Mutations in a nanobody against a Herbaspirillum WGR domain-containing protein

The target was a WGR domain-containing protein from Herbaspirillum.

Target sequence: MMHIEVIGQYEVVLEAYPTLSSTAWTSYLTIYRGRAAAYKSTLVLQRQAVAGTQEFRSKEQAIEMARFYAARKIAKGKF

Starting nanobody, numbered sequentially along the chain: DVQLQASGGGSVQAGGSLRLSCVASQNIDDFDYMGWYRQVPGSQRERVALILLDATFDAGSVEGRFTISRDNAKNSIYLQMNNLKPEDSAVYYCRAELDEDYWGQGTQVTVSS

A model of the two together, with the target as the first chain:
């Protein structure tokens, strides 16, 4: 499951994948500076697992965690 | 340097409740997220709950019986544990992420049948 969303001047890619057990979900986040209408965006957060090895009980929860984590990183100005 | 102090553990009978506290040495809004983990001897640490701003996430294994919360004025997060079961017996740890991971000292929870 993959969502692309815009937060301010950033484009965030939110992904959720089932674990091997199929009872839990992993969360991944990638952040670009730039808008979806641009043909190129600058990578500012390389694709990484959100909360390390954390597993989430649903794909919706995994996506929501990635969304809040991205908003947090953007608000702190870490790029 | 970040320090986390967990407390509130103890012994209770099955069906009882406990509230764990974790006090950070700095404003908890500085962290990317915080959470509670638990561990029984011989097993890996298990995630119990996470909190990020107003969003909370719990493990399926706690079956909605635990609630994580925060109080920024006290630099603290809490874990309200209701309807406790013997399988909830573990050492509970708090964790915070910033530039690296920080862990508190554990607090023992023991649930008797």
């Amino acid at each position: 499951m993959m969502h692309i969303e815009v937060i301010g001047q950033y484009e965030v890619v939110l992904e959720a994948y089932p674990t091997l057990s199929s009872t839990a979900w992993t969360s991944y986040l990638t952040i670009y500076r730039g808008r979806a209408a641009a043909y190129k965006s600058t990578l500012v957060l390389q694709r990484q697992a959100v909360a390390g090895t954390q597993e989430f009980r649903s794909k919706e929860q995994a996506i929501e965690m990635a969304r809040f984590y991205a908003a947090r990183k953007i608000a702190k100005g870490k790029f | 340097d970040v320090q986390l102090q967990a407390s509130g553990g103890g012994s209770v009978q099955a069906g009882g409740s406990l509230r764990l506290s974790c006090v950070a040495s700095q404003n908890i809004d500085d962290f990317d997220y915080m959470g509670w983990y638990r561990q029984v001897p011989g097993s890996q640490r298990e995630r119990v709950a996470l909190i990020l701003l107003d969003a909370t996430f719990d493990a399926g294994s706690v079956e909605g019986r635990f609630t994580i919360s925060r109080d920024n004025a006290k630099n603290s997060i809490y874990l309200q544990m209701n309807n406790l079961k013997p399988e909830d017996s573990a050492v509970y740890y708090c964790r915070a992420e910033l530039d690296e991971d920080y862990w508190g000292q554990g607090t023992q929870v023991t649930v008797s049948s």

All structures and effects on binding described here were computed, and none has been checked by experiment.

The first design carried p.Ala55Gly in the binder's CDR2, where alanine lay against the target's helical Phe68. The calculation disfavored it, and the starting nanobody remained the incumbent. The variant could not be placed reliably on the target. Glycine removes a methyl group and loosens the backbone, and either change might have unsettled the loop in this background.

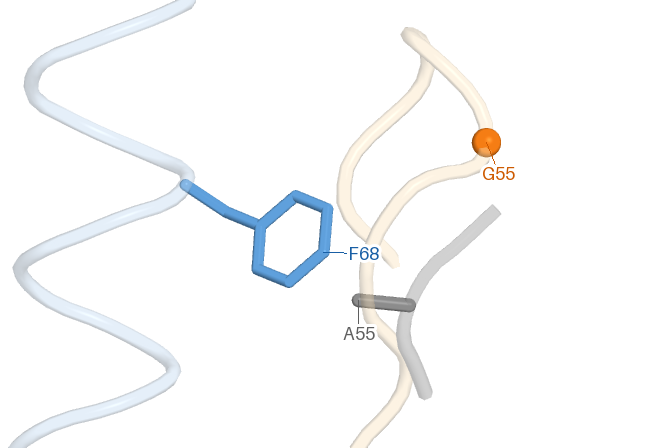
Binder p.Ala55Gly overlaid on the earlier pose near target Phe68, with the old side chain in gray, the new in orange and target residues in blue. The close-ups each come from a single predicted structure, whose polar contacts are dashed; the discussion ignores those that don't recur across predictions.

Next came p.Leu52Ile in CDR2 with p.Leu98Asp in CDR3. Leu52 sat against the target's helical Met65, Phe68 and Tyr69, while Leu98 only grazed target Lys76 and Lys78. The pair was strongly favored and became the incumbent. Both new residues kept the same partners. Binder Asp29 added packing and a salt bridge with target Arg72, and binder Arg47 gained a hydrogen bond to the target's Ala51 backbone. Binder Phe57 left target Met65, and binder Glu97 lost its hydrogen bond to target Tyr69. Isoleucine may have fitted the hydrophobic patch better, and aspartate may have suited the nearby lysines, but this design could not separate the two effects.

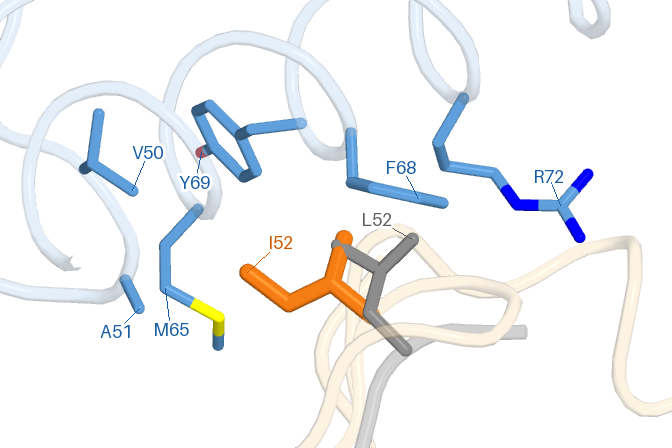
Binder p.Leu52Ile among target residues including Met65, Phe68 and Tyr69.

The mutation p.Glu97Asp shortened a CDR3 side chain that by then had no stable partner on the target. The calculation favored it, and it was carried forward. Asp97 made no lasting contact either, but binder Asp99 formed a salt bridge with target Lys73. The benefit was probably indirect, perhaps a small rearrangement of the loop.

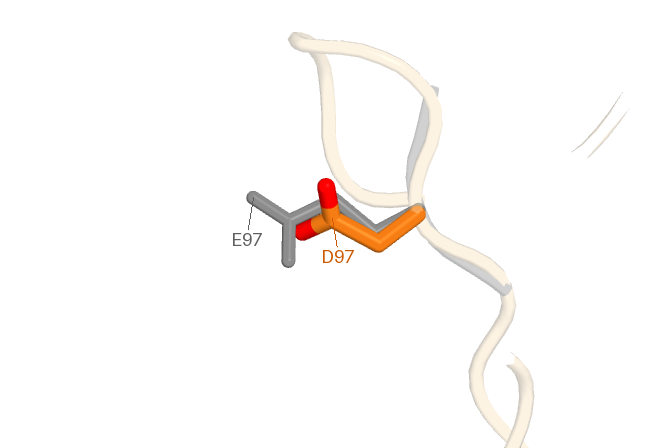
Binder p.Glu97Asp, with no target residue close enough to be drawn.

In CDR1, p.Phe31Leu replaced a residue that only brushed target Arg72 and Lys76. This design was strongly disfavored. Leucine brushed the same residues, so the contacts did not explain the result. The aromatic ring may have supported the shape of CDR1 from within the nanobody.

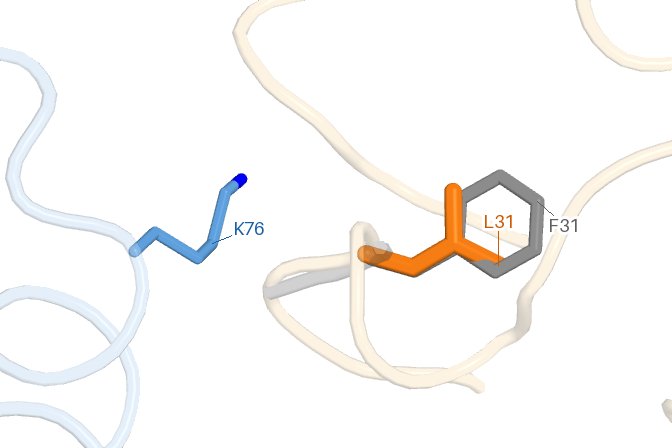
Binder p.Phe31Leu near target Lys76.

The mutation p.Ala55Gly was then tried on the current incumbent, in which Ala55 rested against target Met65 and Phe68. This time the calculation favored it, and it joined the incumbent. Glycine made only slight contact with those residues, while neighboring binder Asp54 settled against Phe68. Binder Arg47 stopped packing against target Gln54, and the bridge from binder Asp99 to target Lys73 disappeared. Glycine's freedom may have let CDR2 adjust in a way that helped only after the intervening mutations, a reminder that an effect depends on its background.

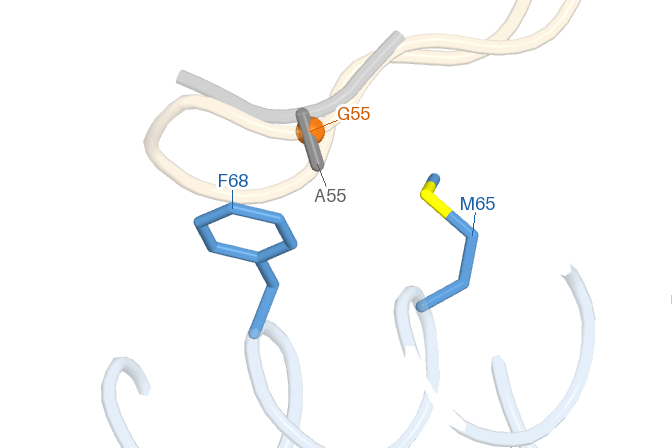
Binder p.Ala55Gly beside target Met65 and Phe68.

Two CDR1 mutations followed, p.Asp30Asn and p.Tyr33Arg. Asp30 hydrogen-bonded through its backbone to target Lys76, and Tyr33 lay against target Ala51 and Tyr69. The calculation strongly disfavored the pair. Asn30 kept the backbone bond. Arg33 stayed against Tyr69 and bonded to the target's Val50 backbone, but it left Ala51, and binder Leu50 lost contact with target Ala51 and Gln54. Poorer packing or a more positive loop facing a basic helix could have been responsible, and neither mutation was tested alone.

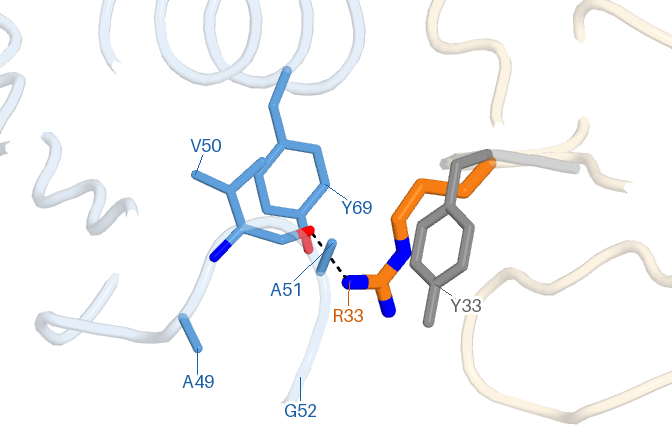
Binder p.Tyr33Arg near target Val50, Ala51, Gly52 and Tyr69.

With p.Asp99Thr, CDR3 gave up a charge that no longer held a steady partner. The calculation was essentially indifferent, and the incumbent stayed. Threonine found no partner either, although binder Arg47 again lay against target Gln54. Position 99 appeared to contribute little in this background.

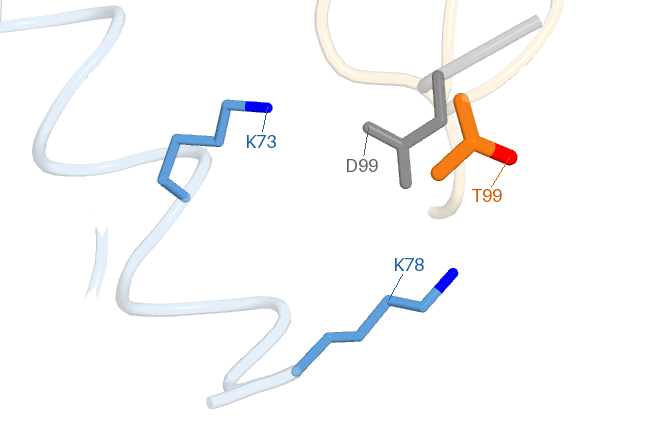
Binder p.Asp99Thr near target Lys73 and Lys78.

Another design joined p.Asp29Gln in CDR1 to p.Gly55Phe in CDR2. Asp29 held target Arg72 through packing, a backbone hydrogen bond and a salt bridge, whereas Gly55 skimmed target Met65 and Phe68. The combination was heavily disfavored and yielded no dependable model of the complex. Glutamine cannot form the salt bridge, and phenylalanine may have crowded the helix, so either could have done the damage.

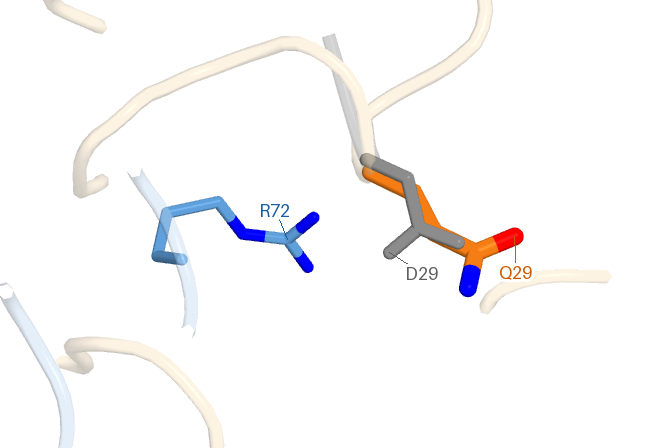
Binder p.Asp29Gln overlaid on the earlier pose beside target Arg72.

The CDR2 mutation p.Asp58Trp replaced a residue that met Arg57, in a target loop, with both a salt bridge and a backbone hydrogen bond. The calculation came out strongly against it, and the binding arrangement became uncertain. A likely reason was the exchange of a complementary charge for a large neutral ring.

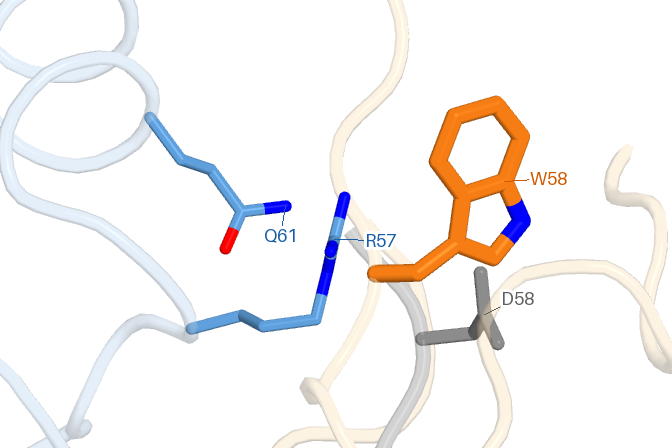
Binder p.Asp58Trp near target Arg57 and Gln61.

Then p.Phe57Tyr in CDR2 was combined with p.Asp98Gln in CDR3. Phe57 nestled against target Gln54, Phe56 and Gln61, and Asp98 lay at the fringe of target Lys76 and Lys78. This design was strongly disfavored. Tyr57 lost Gln61, Gln98 grazed only Lys76, and binder Asp58 lost its salt bridge to target Arg57. Binder Arg70 moved away from the like charge of target Arg72, evidently without compensating. The added hydroxyl may have displaced CDR2, though the lost charge at position 98 could also have mattered.

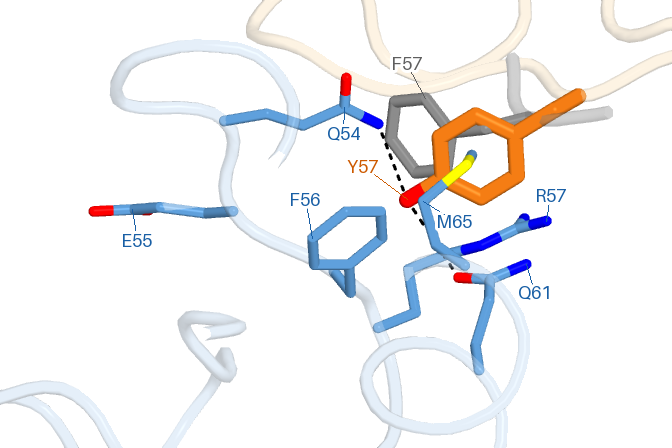
Binder p.Phe57Tyr among target residues including Gln54, Phe56, Arg57 and Gln61.

With p.Asp58Tyr, a different aromatic residue took the place of the binder's salt-bridge partner for target Arg57. It was disfavored by a wide margin. Tyrosine preserved the backbone hydrogen bond but not the bridge, and binder Leu50 lost contact with target Phe56. Binder Glu63 paired with Arg57 instead, and binder Arg47 leaned against target Gln54. Those gains did not make up the loss, suggesting that a small acidic residue was valuable at position 58 itself.

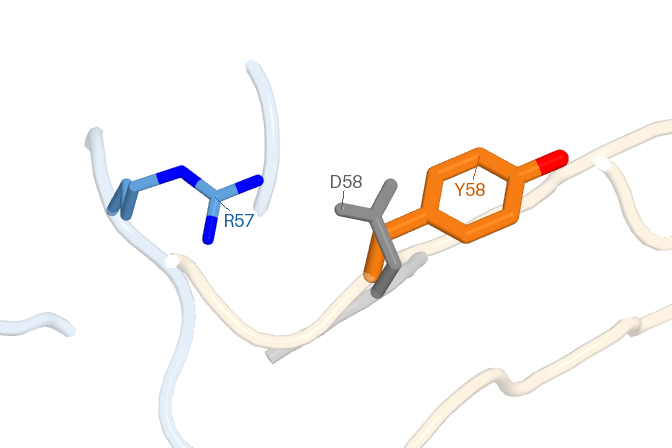
Binder p.Asp58Tyr beside target Arg57.

The CDR2 pair p.Ile52Glu and p.Asp58Asn altered both the residue against target Met65, Phe68 and Tyr69 and the one paired with target Arg57. The calculation strongly disfavored it and produced no trustworthy complex. Placing a charge on a hydrophobic patch is usually costly, and asparagine cannot make a salt bridge, but their separate contributions remained unknown.

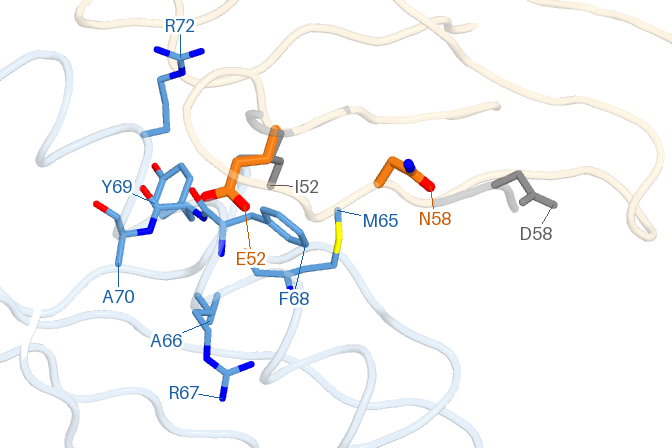
Binder p.Ile52Glu, from the design also carrying p.Asp58Asn, overlaid on the earlier pose near target Met65, Phe68 and Tyr69.

In CDR1, p.Asp32Tyr replaced an aspartate that lay against target Lys73 and formed salt bridges with it and with Lys76. The design was heavily disfavored, and its position on the target could not be established. A compact carboxylate probably suited these lysines, one helical turn apart, far better than a bulky neutral ring.

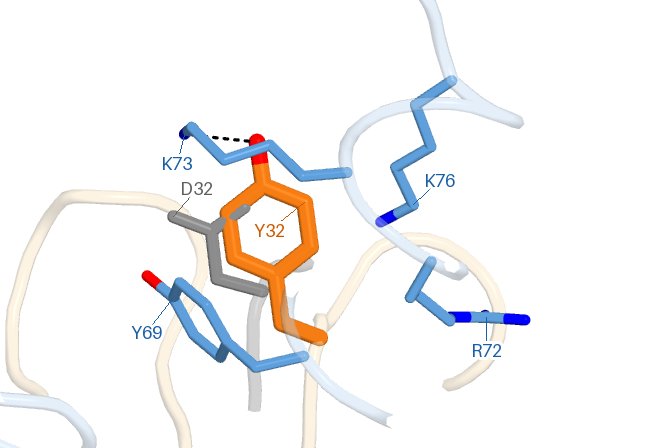
Binder p.Asp32Tyr near target Tyr69, Arg72, Lys73 and Lys76.

The reversion p.Ile52Leu restored the original CDR2 residue at the patch formed by target Met65, Phe68 and Tyr69. The calculation strongly disfavored it and gave no reliable binding arrangement. Because the two residues are isomers, shape was the likely issue: isoleucine branches closer to the backbone. This supported a role for Ile52 in the earlier paired gain, although the background had since changed and leucine had been accommodated in the starting design.

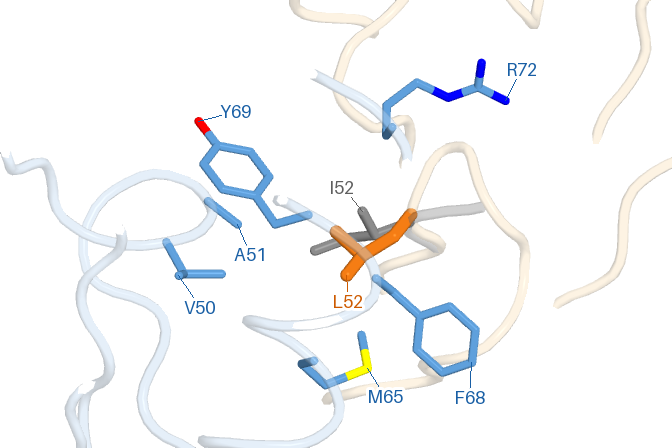
Binder p.Ile52Leu overlaid on the earlier pose near target Met65, Phe68 and Tyr69.

The mutation p.Tyr33Val shrank the CDR1 side chain that touched target Ala51 and Tyr69. It was strongly disfavored, leaving the modeled complex in doubt. Valine was probably too short to span the target's loop and helix as the tyrosine ring had.

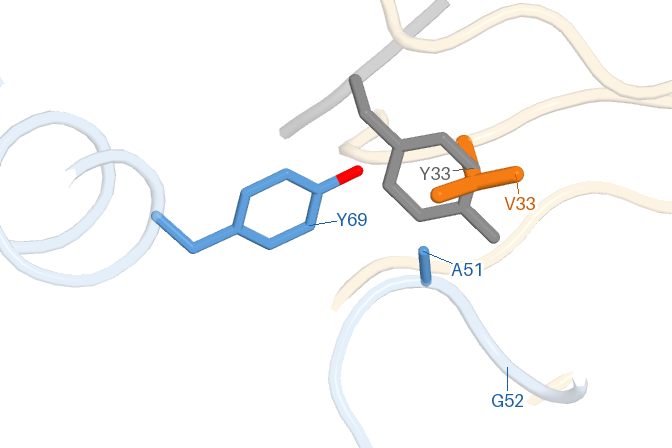
Binder p.Tyr33Val near target Ala51, Gly52 and Tyr69.

In CDR2, p.Thr56Lys changed a residue with only glancing contact to target Gln61 and Met65. The calculation showed no clear preference, so the incumbent was retained. Lysine was equally peripheral, and its charge could presumably remain in solvent.

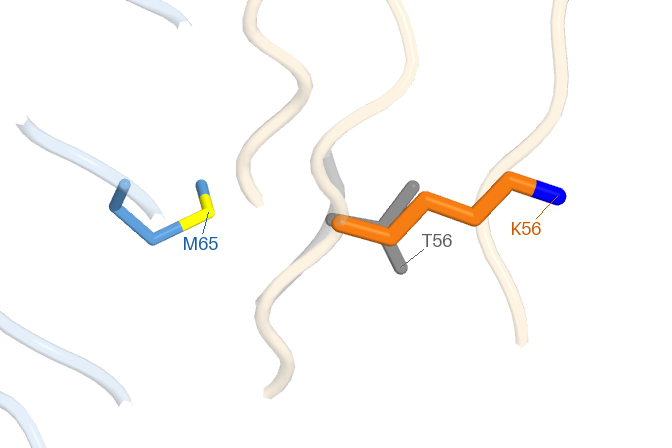
Binder p.Thr56Lys near target Met65.

With p.Ile52Met, an unbranched hydrophobic side chain replaced the CDR2 isoleucine against target Met65, Phe68 and Tyr69. This design was disfavored by a large margin and could not be positioned with confidence. As with leucine, hydrophobic character alone seemed insufficient without isoleucine's compact, branched shape.

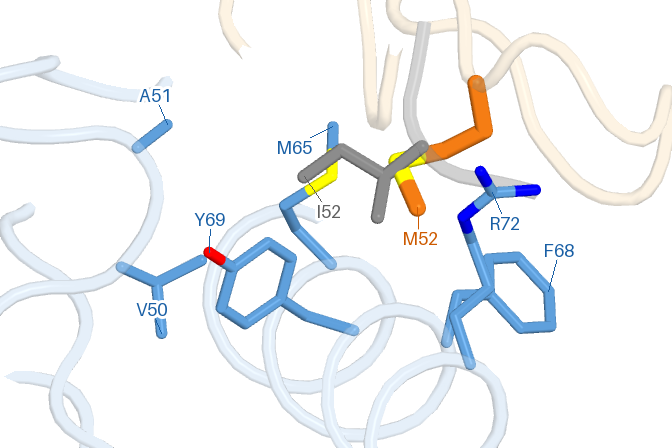
Binder p.Ile52Met among target residues including Met65, Phe68 and Tyr69.

The mutation p.Asp99Glu lengthened the CDR3 aspartate that lacked a persistent target contact. It was neither favored nor disfavored to any clear degree and was not kept. Glutamate reached target Lys73 and formed a salt bridge. That bridge may have added little because it was exposed to solvent, or because binder Asp32 already engaged the lysine.

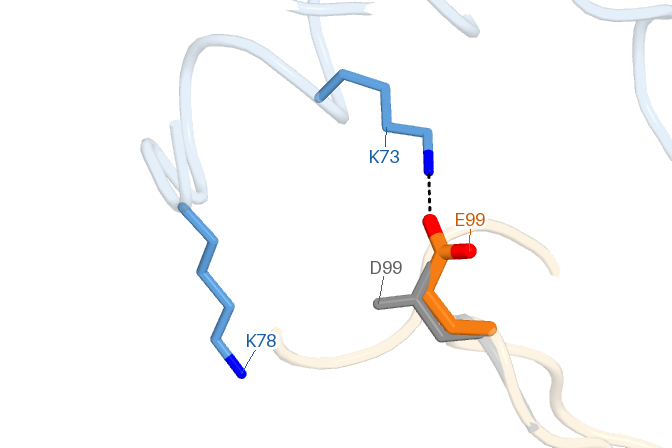
Binder p.Asp99Glu near target Lys73 and Lys78.

The mutations p.Gly55Val and p.Asp99Glu were also tried together, replacing the CDR2 glycine that skimmed target Met65 and Phe68 and the unpartnered CDR3 aspartate. The calculation strongly disfavored the pair, and no credible complex emerged. Since p.Asp99Glu alone had been neutral, valine was the likely cause, perhaps by crowding the helix or restricting the CDR2 backbone.

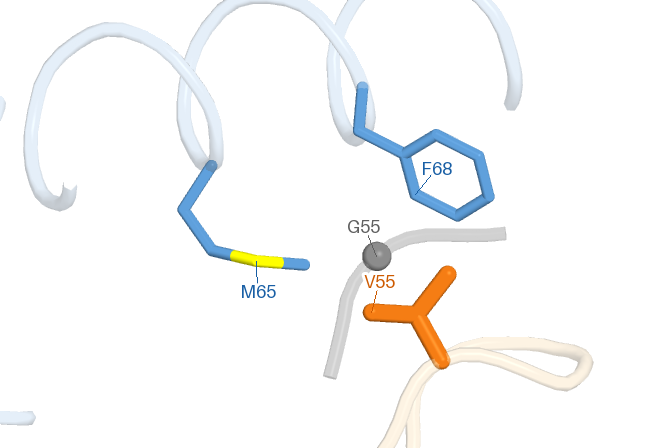
Binder p.Gly55Val near target Met65 and Phe68.

The best design overall was the incumbent carrying p.Leu52Ile, p.Ala55Gly, p.Glu97Asp and p.Leu98Asp. It was strongly favored over the starting nanobody, and its interface was predicted with confidence.

Final sequence: DVQLQASGGGSVQAGGSLRLSCVASQNIDDFDYMGWYRQVPGSQRERVALIILDGTFDAGSVEGRFTISRDNAKNSIYLQMNNLKPEDSAVYYCRADDDEDYWGQGTQVTVSS

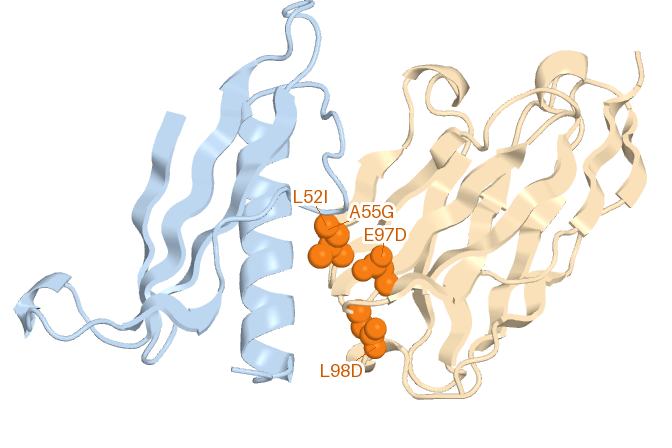
The final complex, with the target in pale blue, the binder in pale orange and side chains that differ from the start as orange spheres.

The predictions favored a binder with closely fitted hydrophobic residues at the center and acidic residues on either side. The target's Met65, Phe68 and Tyr69 were best met by isoleucine at binder position 52, with Leu53 and Asp54 also covering Phe68. Binder Tyr33 spanned target Ala51 and Tyr69, while binder Leu50 and Phe57 lay against the loop around target Gln54 and Phe56, and framework Arg47 added hydrogen bonds. On one side, binder Asp29 and Asp32 paired with target Arg72, Lys73 and Lys76. On the other, binder Asp58 paired with target Arg57. The evidence for needing these acids was most direct at positions 32 and 58.

Among binder residues with little direct contact, the predictions favored Phe31, Asp97 and, once the other retained mutations were present, Gly55. Asp98 was never tested alone, and positions 56 and 99 tolerated the substitutions tried. The changes to avoid were aromatic rings in place of Asp32 or Asp58, a small side chain at position 33, even conservative replacements of Phe31 or Ile52, and probably bulk at position 55.